Designing a minibinder for a Roadblock/LAMTOR2 domain-containing protein

The binder covers a helical surface on a Roadblock/LAMTOR2 domain-containing protein from Cryptosporangium, where leucines and alanines lie among charged and polar side chains. All structures and binding changes here are computed, not measured in the lab.

Target sequence: MTARWPLGPRRTSELPGPRLGTALPKRPTRLIGKKAFGTDGGSGVEREIEADVLAEIRGLRDRVRHVAGSLVASVDGRLVAHDTHGIEPDGLAALSAAVLGLSQRLIQTVGPGNFAETVTRGTHGYVATYAAGPRAVLTVVTGEETNIGRLHLEARQVANRLALLLDAVSAAERR

Starting binder, 65 residues: SDLAETLRLLRRLFELVEGDEAERKAREYFKDFKELNGVEGDPEVDREFEEFMREMREIQRRRRQ

Folding the sequences together gives this model.
């Protein structure tokens, strides 16, 4: 059996170059680490939002079996938050933004609409990416035994709540 | 429930976003919630949301004083 992730390497040949190229820009790998705003009315709210974002993606692992990891990325490929182990999160964030870009173009080519979600089925699992509002995506990596219907049900709920939380962070930054 | 969780998170939005913008965004997210959960046209869900919205408007009014 080939390795589960990434796509199983060929046994003795060199892999093709990175599928998205070696020139992916380095990005900050940090979760949201902003200073708290220092007022009673709002000083703890941004920290609560960051905790809520992490709780949402960790809870997805609890509610959907065989989740190997998940992350939230901005549409420009910046990592926002992650619950990954053994998966390099900055690279996956950049790939998720690229998937969004290509998927939106595919949708626009065949008809009007906006990206909602896409699933890439590998030989040993899935990588699914969901719109989390206009500026972010949720990416979930799973094994092959995952119930895809259950994954979509749960991930769409999480993505909707993430869109809300991330919009709240953006509003706080504008104040 | 999913409704209760969504409303809890909408409170975060009202804590950070002013007046009419917060209400407009909350209604957009609530519309998406109803579609995702197949509860469009459920009067109990709509009632609970409108009660929440009244509470949020009152909180924002007090903050302006």

The binder's first helix lies against target Val45, Leu164, Leu165 and Ala168, while its second runs past target Gln157, Asn160 and Asp167. Each design is made from, and compared with, the best design so far. Mutations are always in the binder.

1. Binder Val17, in a loop, rests on target Ala171. Binder Tyr29, in the second helix, touches target Leu164 and hydrogen-bonds to Asp167 and the Ala163 backbone. What does Val17Leu + Tyr29Ile do to complex formation? Prediction: it is disfavoured, and the starting design stays. No reliable bound arrangement emerges. Losing the tyrosine's hydrogen bonds may matter, but neither mutation is tested alone.

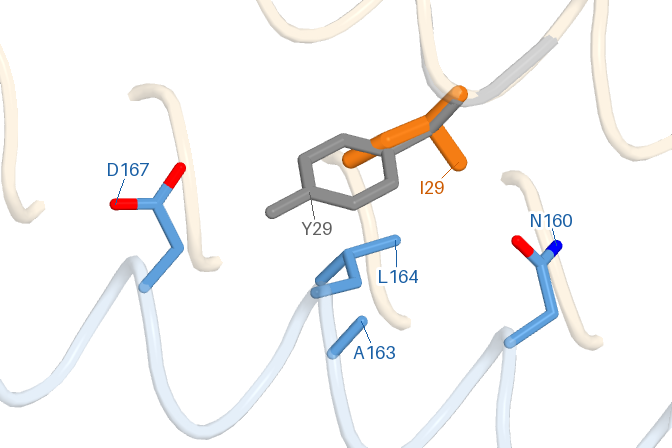
Tyr29Ile is overlaid on the earlier pose near target Asn160, Ala163, Leu164 and Asp167, with the old side chain gray, the new one orange and target residues blue. Only one of the repeated predictions is pictured each time, with dashes for its possible hydrogen bonds; the description keeps to bonds found in a majority of the models.

2. Binder Asp32, in the second helix, only grazes target Asn160. Would Asp32Glu outcompete the best design so far? Prediction: yes, plausibly it would, and it is kept. Glu32 settles against Asn160, probably thanks to its extra methylene, and binder Tyr29 gains a backbone hydrogen bond with the same target residue.

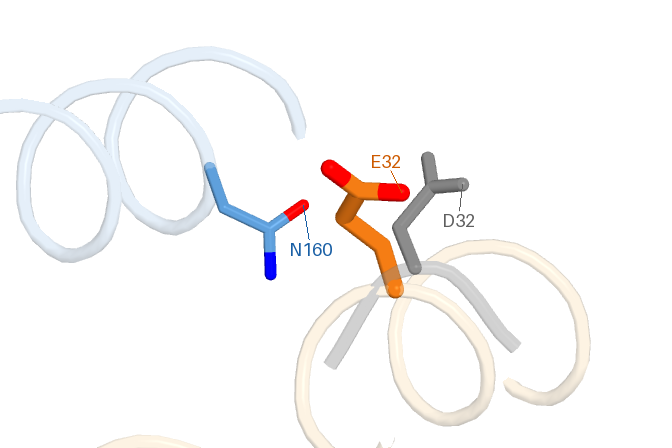
Asp32Glu is shown beside target Asn160.

3. Binder Thr6, in the first helix, scarcely reaches target Arg161. Does Thr6Trp give the target a stronger partner? Prediction: yes, a far stronger one, and it is carried forward. Trp6 covers target Leu164 and hydrogen-bonds to Asn160, which also gains a bond from binder Glu32. The indole offers both a broad nonpolar face and a hydrogen-bond donor, apparently outweighing contacts lost by binder Leu9 and Tyr29.

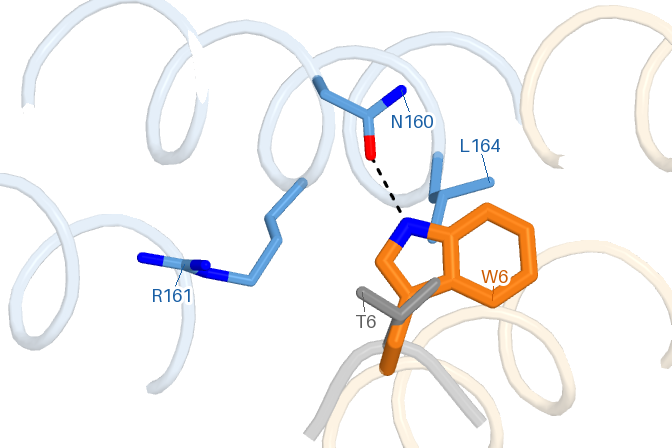
Thr6Trp is shown with target Asn160, Arg161 and Leu164.

4. In the binder's second helix, Glu21 now has no steady partner, Lys25 forms a salt bridge with target Asp167 near Arg135, and Phe33 brushes target Asn160. Would Glu21Asp + Lys25Asn + Phe33Leu bind less well? Prediction: yes, far less well, so all three are dropped. The binder cannot be placed with confidence. Losing the salt bridge is one plausible cause, though any of the mutations could contribute.

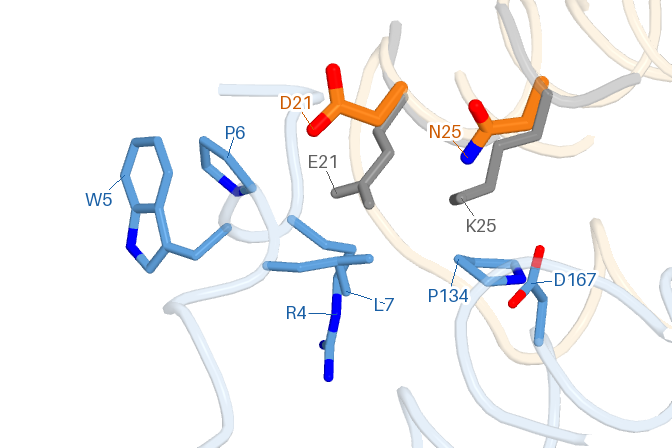
Lys25Asn and Glu21Asp are overlaid on the earlier pose, with target Arg4 to Leu7, Pro134 and Asp167.

5. Binder Gly19 sits in a loop without lasting target contact. Is Gly19Ala deleterious to binding? Prediction: no, it is neutral, and glycine stays. Alanine finds no partner either, so its methyl group seems to add nothing.

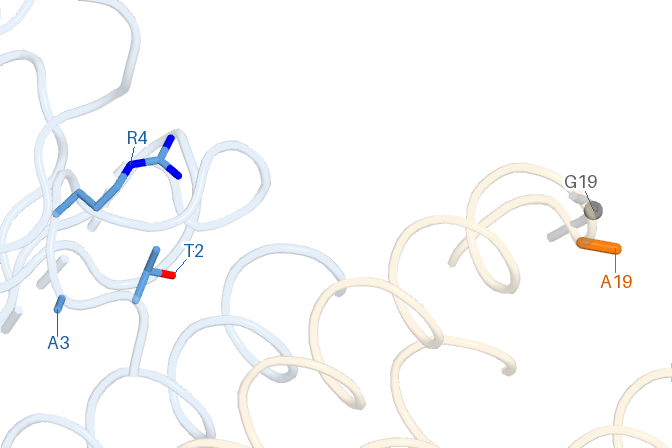
Gly19Ala is shown with target Thr2, Ala3 and Arg4.

6. Binder Leu16, ending the first helix, lies against target Val45 and Ala168. The binder's loop residue Glu18 currently has no stable contact, and its Glu32 touches and hydrogen-bonds to target Asn160. Is Leu16Glu + Glu18Trp + Glu32Gln a stronger binder? Prediction: no, a much weaker one, and it is discarded. Gln32 keeps the hydrogen bond, but neither Glu16 nor Trp18 engages the target, and binder Leu9 and Arg12 lose contacts. Putting a charge at a nonpolar patch is a likely, though unseparated, cause.

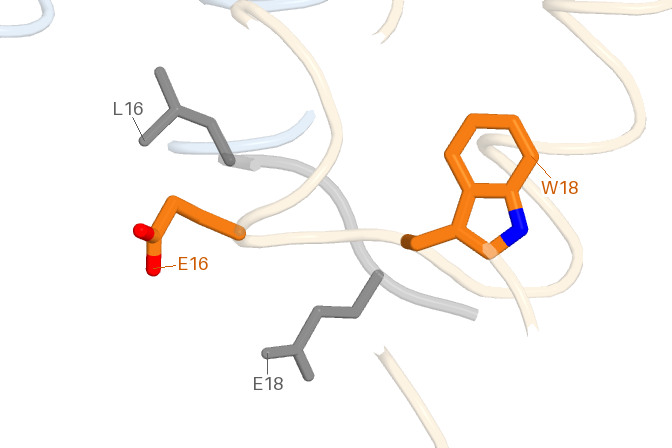
Leu16Glu and Glu18Trp are shown with the old binder overlaid on the new pose.

7. Binder Arg8, in the first helix, forms a salt bridge with target Asp52. How does Arg8Pro affect complex formation? Prediction: it is strongly disfavoured, and arginine stays. Pro8 makes no steady contact, and although a few contacts appear elsewhere, binder Trp6 and Tyr29 lose their hydrogen bonds to target Asn160. Proline removes the charge and, lacking a backbone NH, probably distorts the helix too.

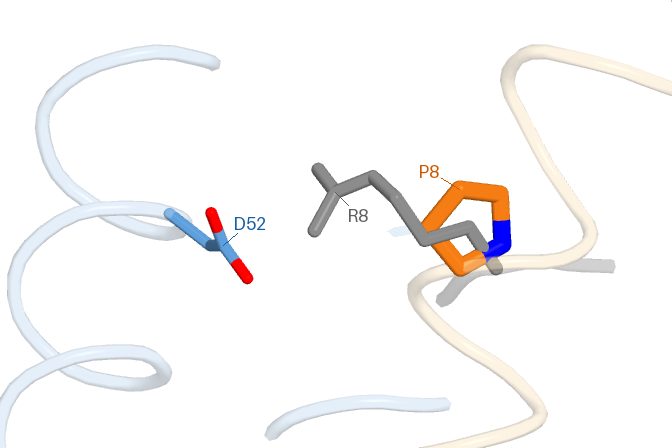
Arg8Pro is shown beside target Asp52.

8. Binder Glu21 has no persistent contact with the target. Would Glu21Asn outcompete the best design so far? Prediction: no, plausibly it would lose, so it is dropped. Asn21 has no partner either, and the contacts do not explain the result.

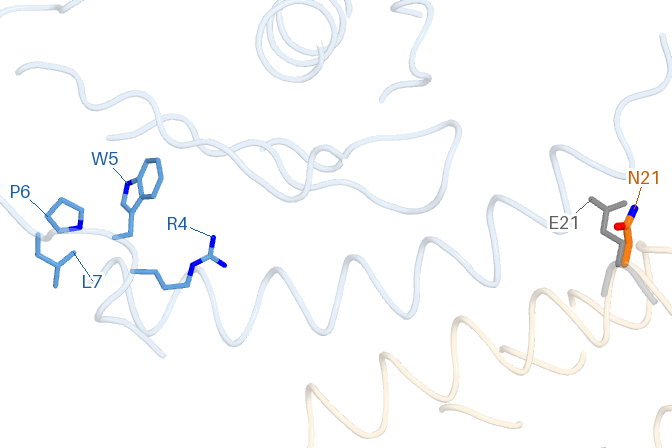
Glu21Asn is shown with target Arg4, Trp5, Pro6 and Leu7.

9. Binder Asp2, early in the first helix, now lacks a steady partner. Binder Tyr29 touches target Ala163, Leu164 and Asp167, with hydrogen bonds to Asn160 and Asp167. Does Asp2Tyr + Tyr29His give the target a stronger partner? Prediction: yes, a stronger one, and both are kept. Tyr2 rests on target Gln157, while His29 retains target Leu164 and the Asp167 bond. Binder Leu13 and Lys25 gain contacts as Glu32 leaves target Asn160. Added ring packing, a more compact polar ring at position 29, or both may help.

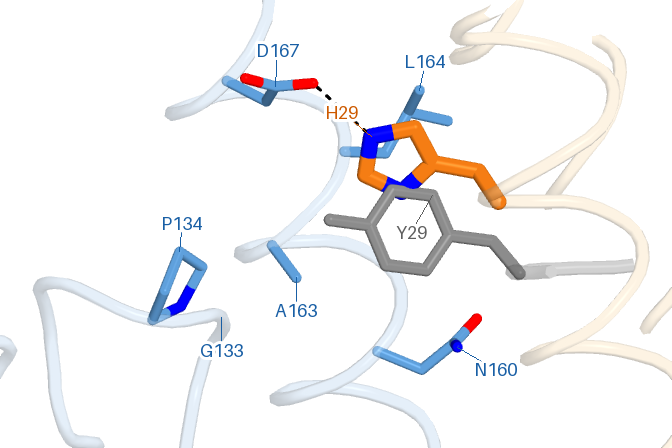
Tyr29His is shown with target residues including Asn160, Ala163, Leu164 and Asp167.

10. Binder Lys25 pairs with target Asp167, touches Ala171 and lies near the similarly charged Arg174. Would Lys25Arg bind less well? Prediction: no, about as well, and it is not adopted. Arg25 keeps the salt bridge and the same neighbours, suggesting that either positive side chain serves.

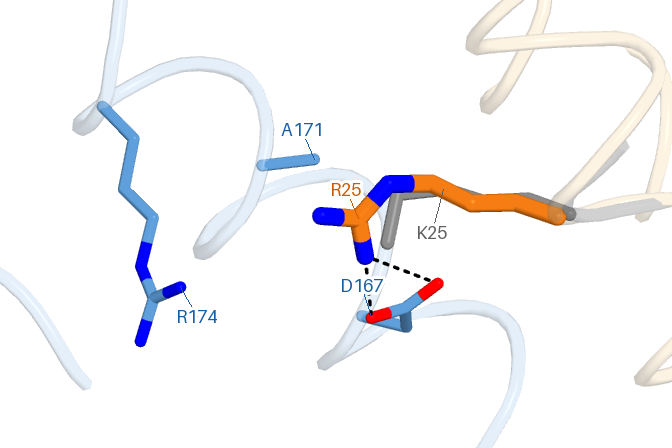
Lys25Arg is shown with target Asp167, Ala171 and Arg174.

11. Binder Lys25 therefore still meets target Asp167 and Ala171. Is Lys25Thr deleterious to binding? Prediction: yes, deleterious, and lysine stays. Thr25 hardly reaches Asp167 and leaves Ala171. This single mutation suggests that the position needs length, positive charge or both.

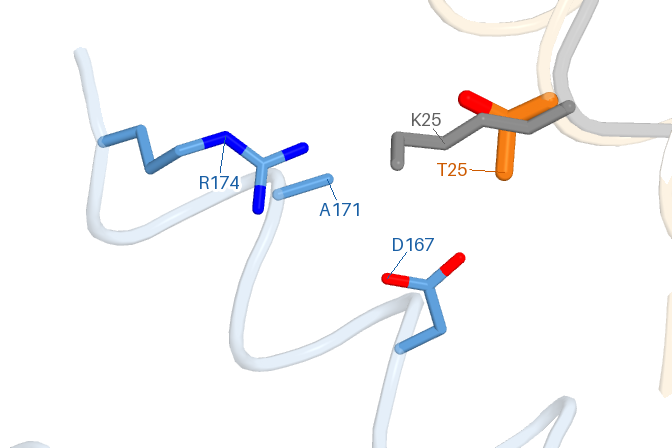
Lys25Thr is shown with target Asp167, Ala171 and Arg174.

12. Binder Leu13, in the first helix, sits on target Leu164 and Ala168, while binder Lys25 pairs with target Asp167. Is Leu13Phe + Lys25Arg a stronger binder? Prediction: no, it binds about as well, and the pair is set aside. Phe13 also reaches target Asp167, and Arg25 preserves the salt bridge. Gains at binder Leu16 and Val17 may be offset by binder Arg12 leaving target Ile49 and Leu165.

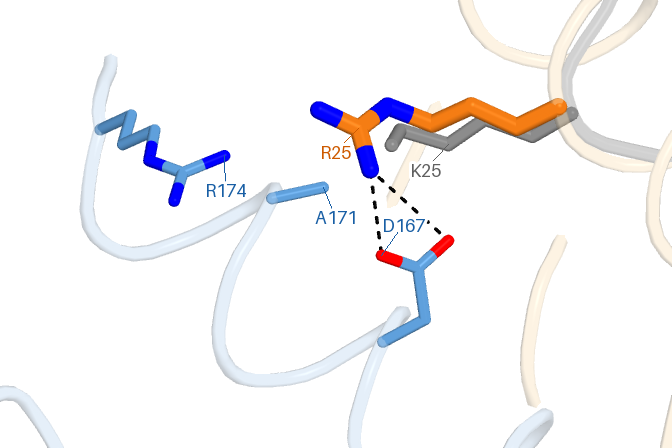
Lys25Arg is shown in this double mutant with target Asp167, Ala171 and Arg174.

13. Binder Glu5, in the first helix, leans on target Arg161 near the like charge of Glu56, and binder Leu13 touches target Leu164 and Ala168. What does Glu5Asp + Leu13Phe do to complex formation? Prediction: it is essentially unaffected, so the pair is not kept. The shorter Asp5 only skims Arg161, while Phe13 retains leucine's partners. Gains and losses nearby may cancel.

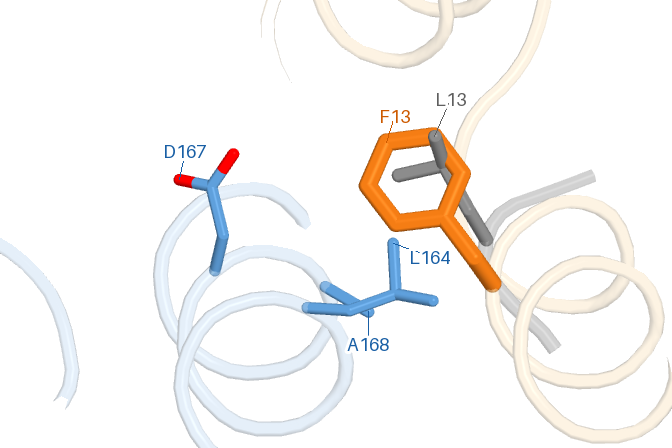
Leu13Phe is shown with target Leu164, Asp167 and Ala168.

14. Binder Tyr2 rests on target Gln157. Binder Trp6 and His29 both touch target Leu164 and hydrogen-bond to Asn160 and Asp167, respectively. Would Tyr2Glu + Trp6Phe + His29Phe outcompete the best design so far? Prediction: no, plausibly it would lose by a wide margin, and it is discarded. Glu2 gains a salt bridge with target Arg161, and both phenylalanines still cover Leu164, but both hydrogen bonds vanish. The rings' polar groups probably matter, although the three effects cannot be separated.

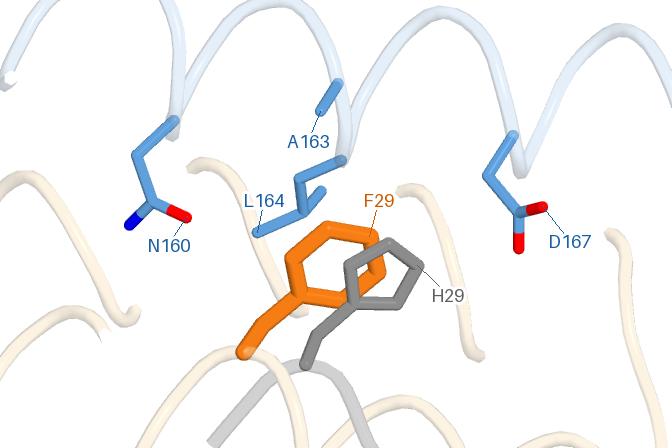
His29Phe is shown with target Asn160, Ala163, Leu164 and Asp167.

15. Binder Leu9, in the first helix, touches target Asp52, Arg161 and Leu165. Binder Leu13 still meets target Leu164 and Ala168, and binder Lys25 meets target Asp167 and Ala171. Does Leu9Ala + Leu13Phe + Lys25Arg give the target a stronger partner? Prediction: yes, a stronger one, and all three are kept. Ala9 gives up only Asp52, Phe13 adds Asp167, and Arg25 holds the salt bridge. Binder Arg12 settles against target Asp52 and trades its Glu48 salt bridge for a bond to that residue's backbone, while binder Tyr2 hydrogen-bonds to target Glu154. Since the other two mutations are neutral together in design 12, Leu9Ala makes the difference in this setting, perhaps by leaving room for Arg12.

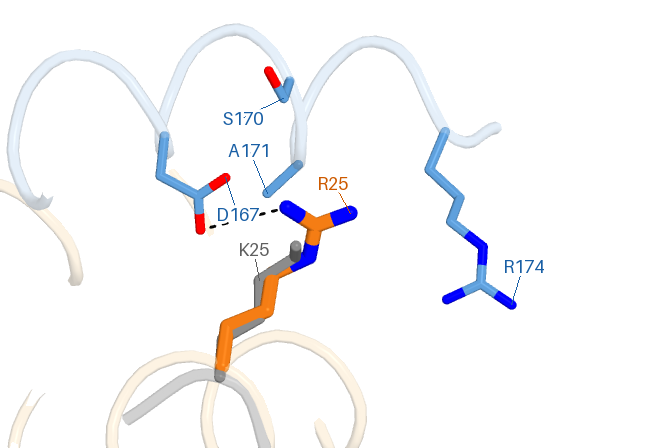
Lys25Arg is shown with target Asp167, Ser170, Ala171 and Arg174.

16. Binder Phe13 now spans target Leu164, Asp167 and Ala168. Would Phe13Ala bind less well? Prediction: no, about as well, though phenylalanine stays. Ala13 only brushes Leu164 and Ala168, while binder Leu16 picks up target Val169. Despite its contacts, the large ring appears dispensable.

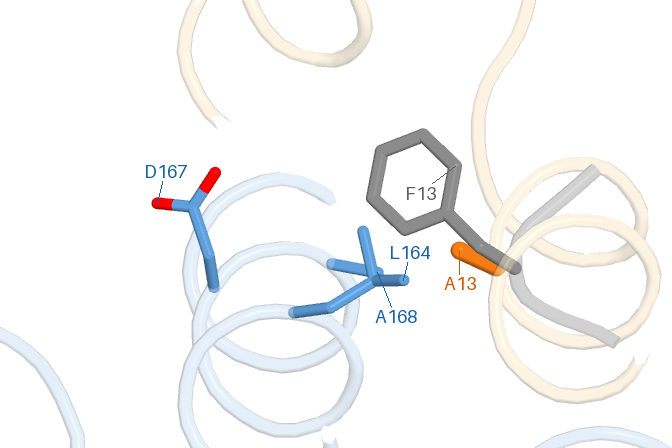
Phe13Ala is shown with target Leu164, Asp167 and Ala168.

17. Binder Glu5 now forms a salt bridge with target Arg161. Asp20 and Ile59, in the binder's second and third helices, have no steady target contact. Is Glu5Asp + Asp20Glu + Ile59Glu deleterious to binding? Prediction: no, it is neutral, and none is adopted. Asp5 touches Arg161 without the salt bridge, and the other two remain unengaged. Binder Arg12 regains its salt bridge with target Glu48, which may compensate.

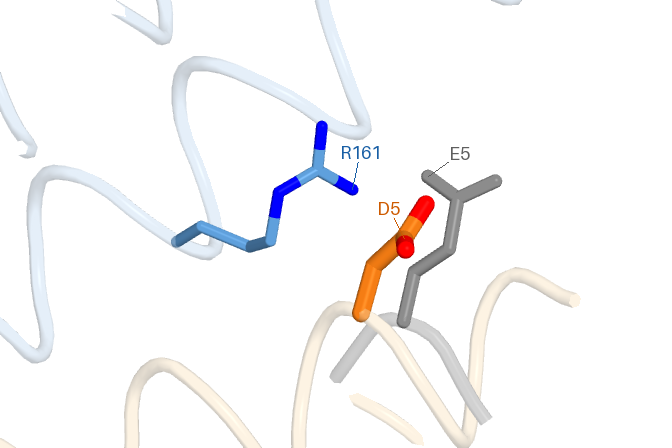
Glu5Asp is shown beside target Arg161.

The best overall is design 15, which carries Asp2Tyr + Thr6Trp + Leu9Ala + Leu13Phe + Lys25Arg + Tyr29His + Asp32Glu. It is predicted to bind far better than the start, with a confidently modelled interface.

Final sequence: SYLAEWLRALRRFFELVEGDEAERRAREHFKEFKELNGVEGDPEVDREFEEFMREMREIQRRRRQ

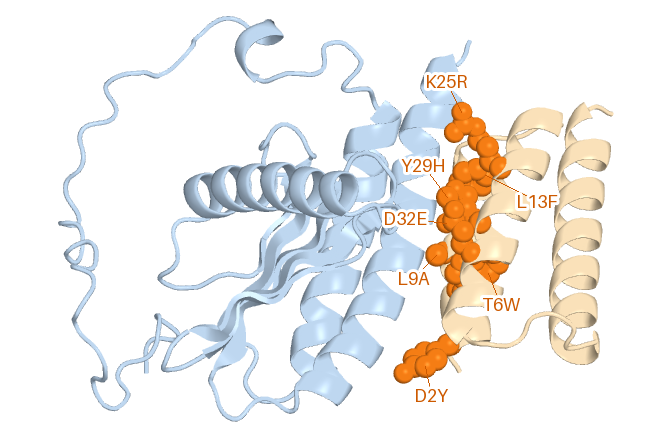
The final complex shows the target in pale blue and the binder in pale orange, with side chains that differ from the start as orange spheres.

What, then, does this target want? The predictions favour rings that cover target Leu164 while hydrogen-bonding to its polar neighbours: above all tryptophan at binder position 6, reaching target Asn160, and also histidine or tyrosine at 29, reaching target Asp167. They favour a long positive side chain at binder position 25, alanine over leucine at 9, and probably a nonpolar residue at 16, facing target Val45 and Ala168. Binder Arg8 and Arg12 suit the acidic patch around target Asp52, and binder Tyr2 suits the edge at target Gln157, though its benefit is seen only alongside His29. Binder Glu32 helps when introduced but later loses its contact, while positions 5, 13 and 19 tolerate the changes tried.

The predictions disfavour proline within the binder's first helix, a short neutral residue at 25 and, for unclear reasons, asparagine at 21. On the less direct evidence of combined mutations, they also argue against a negative charge at 16 and against rings that cannot hydrogen-bond at 6 and 29.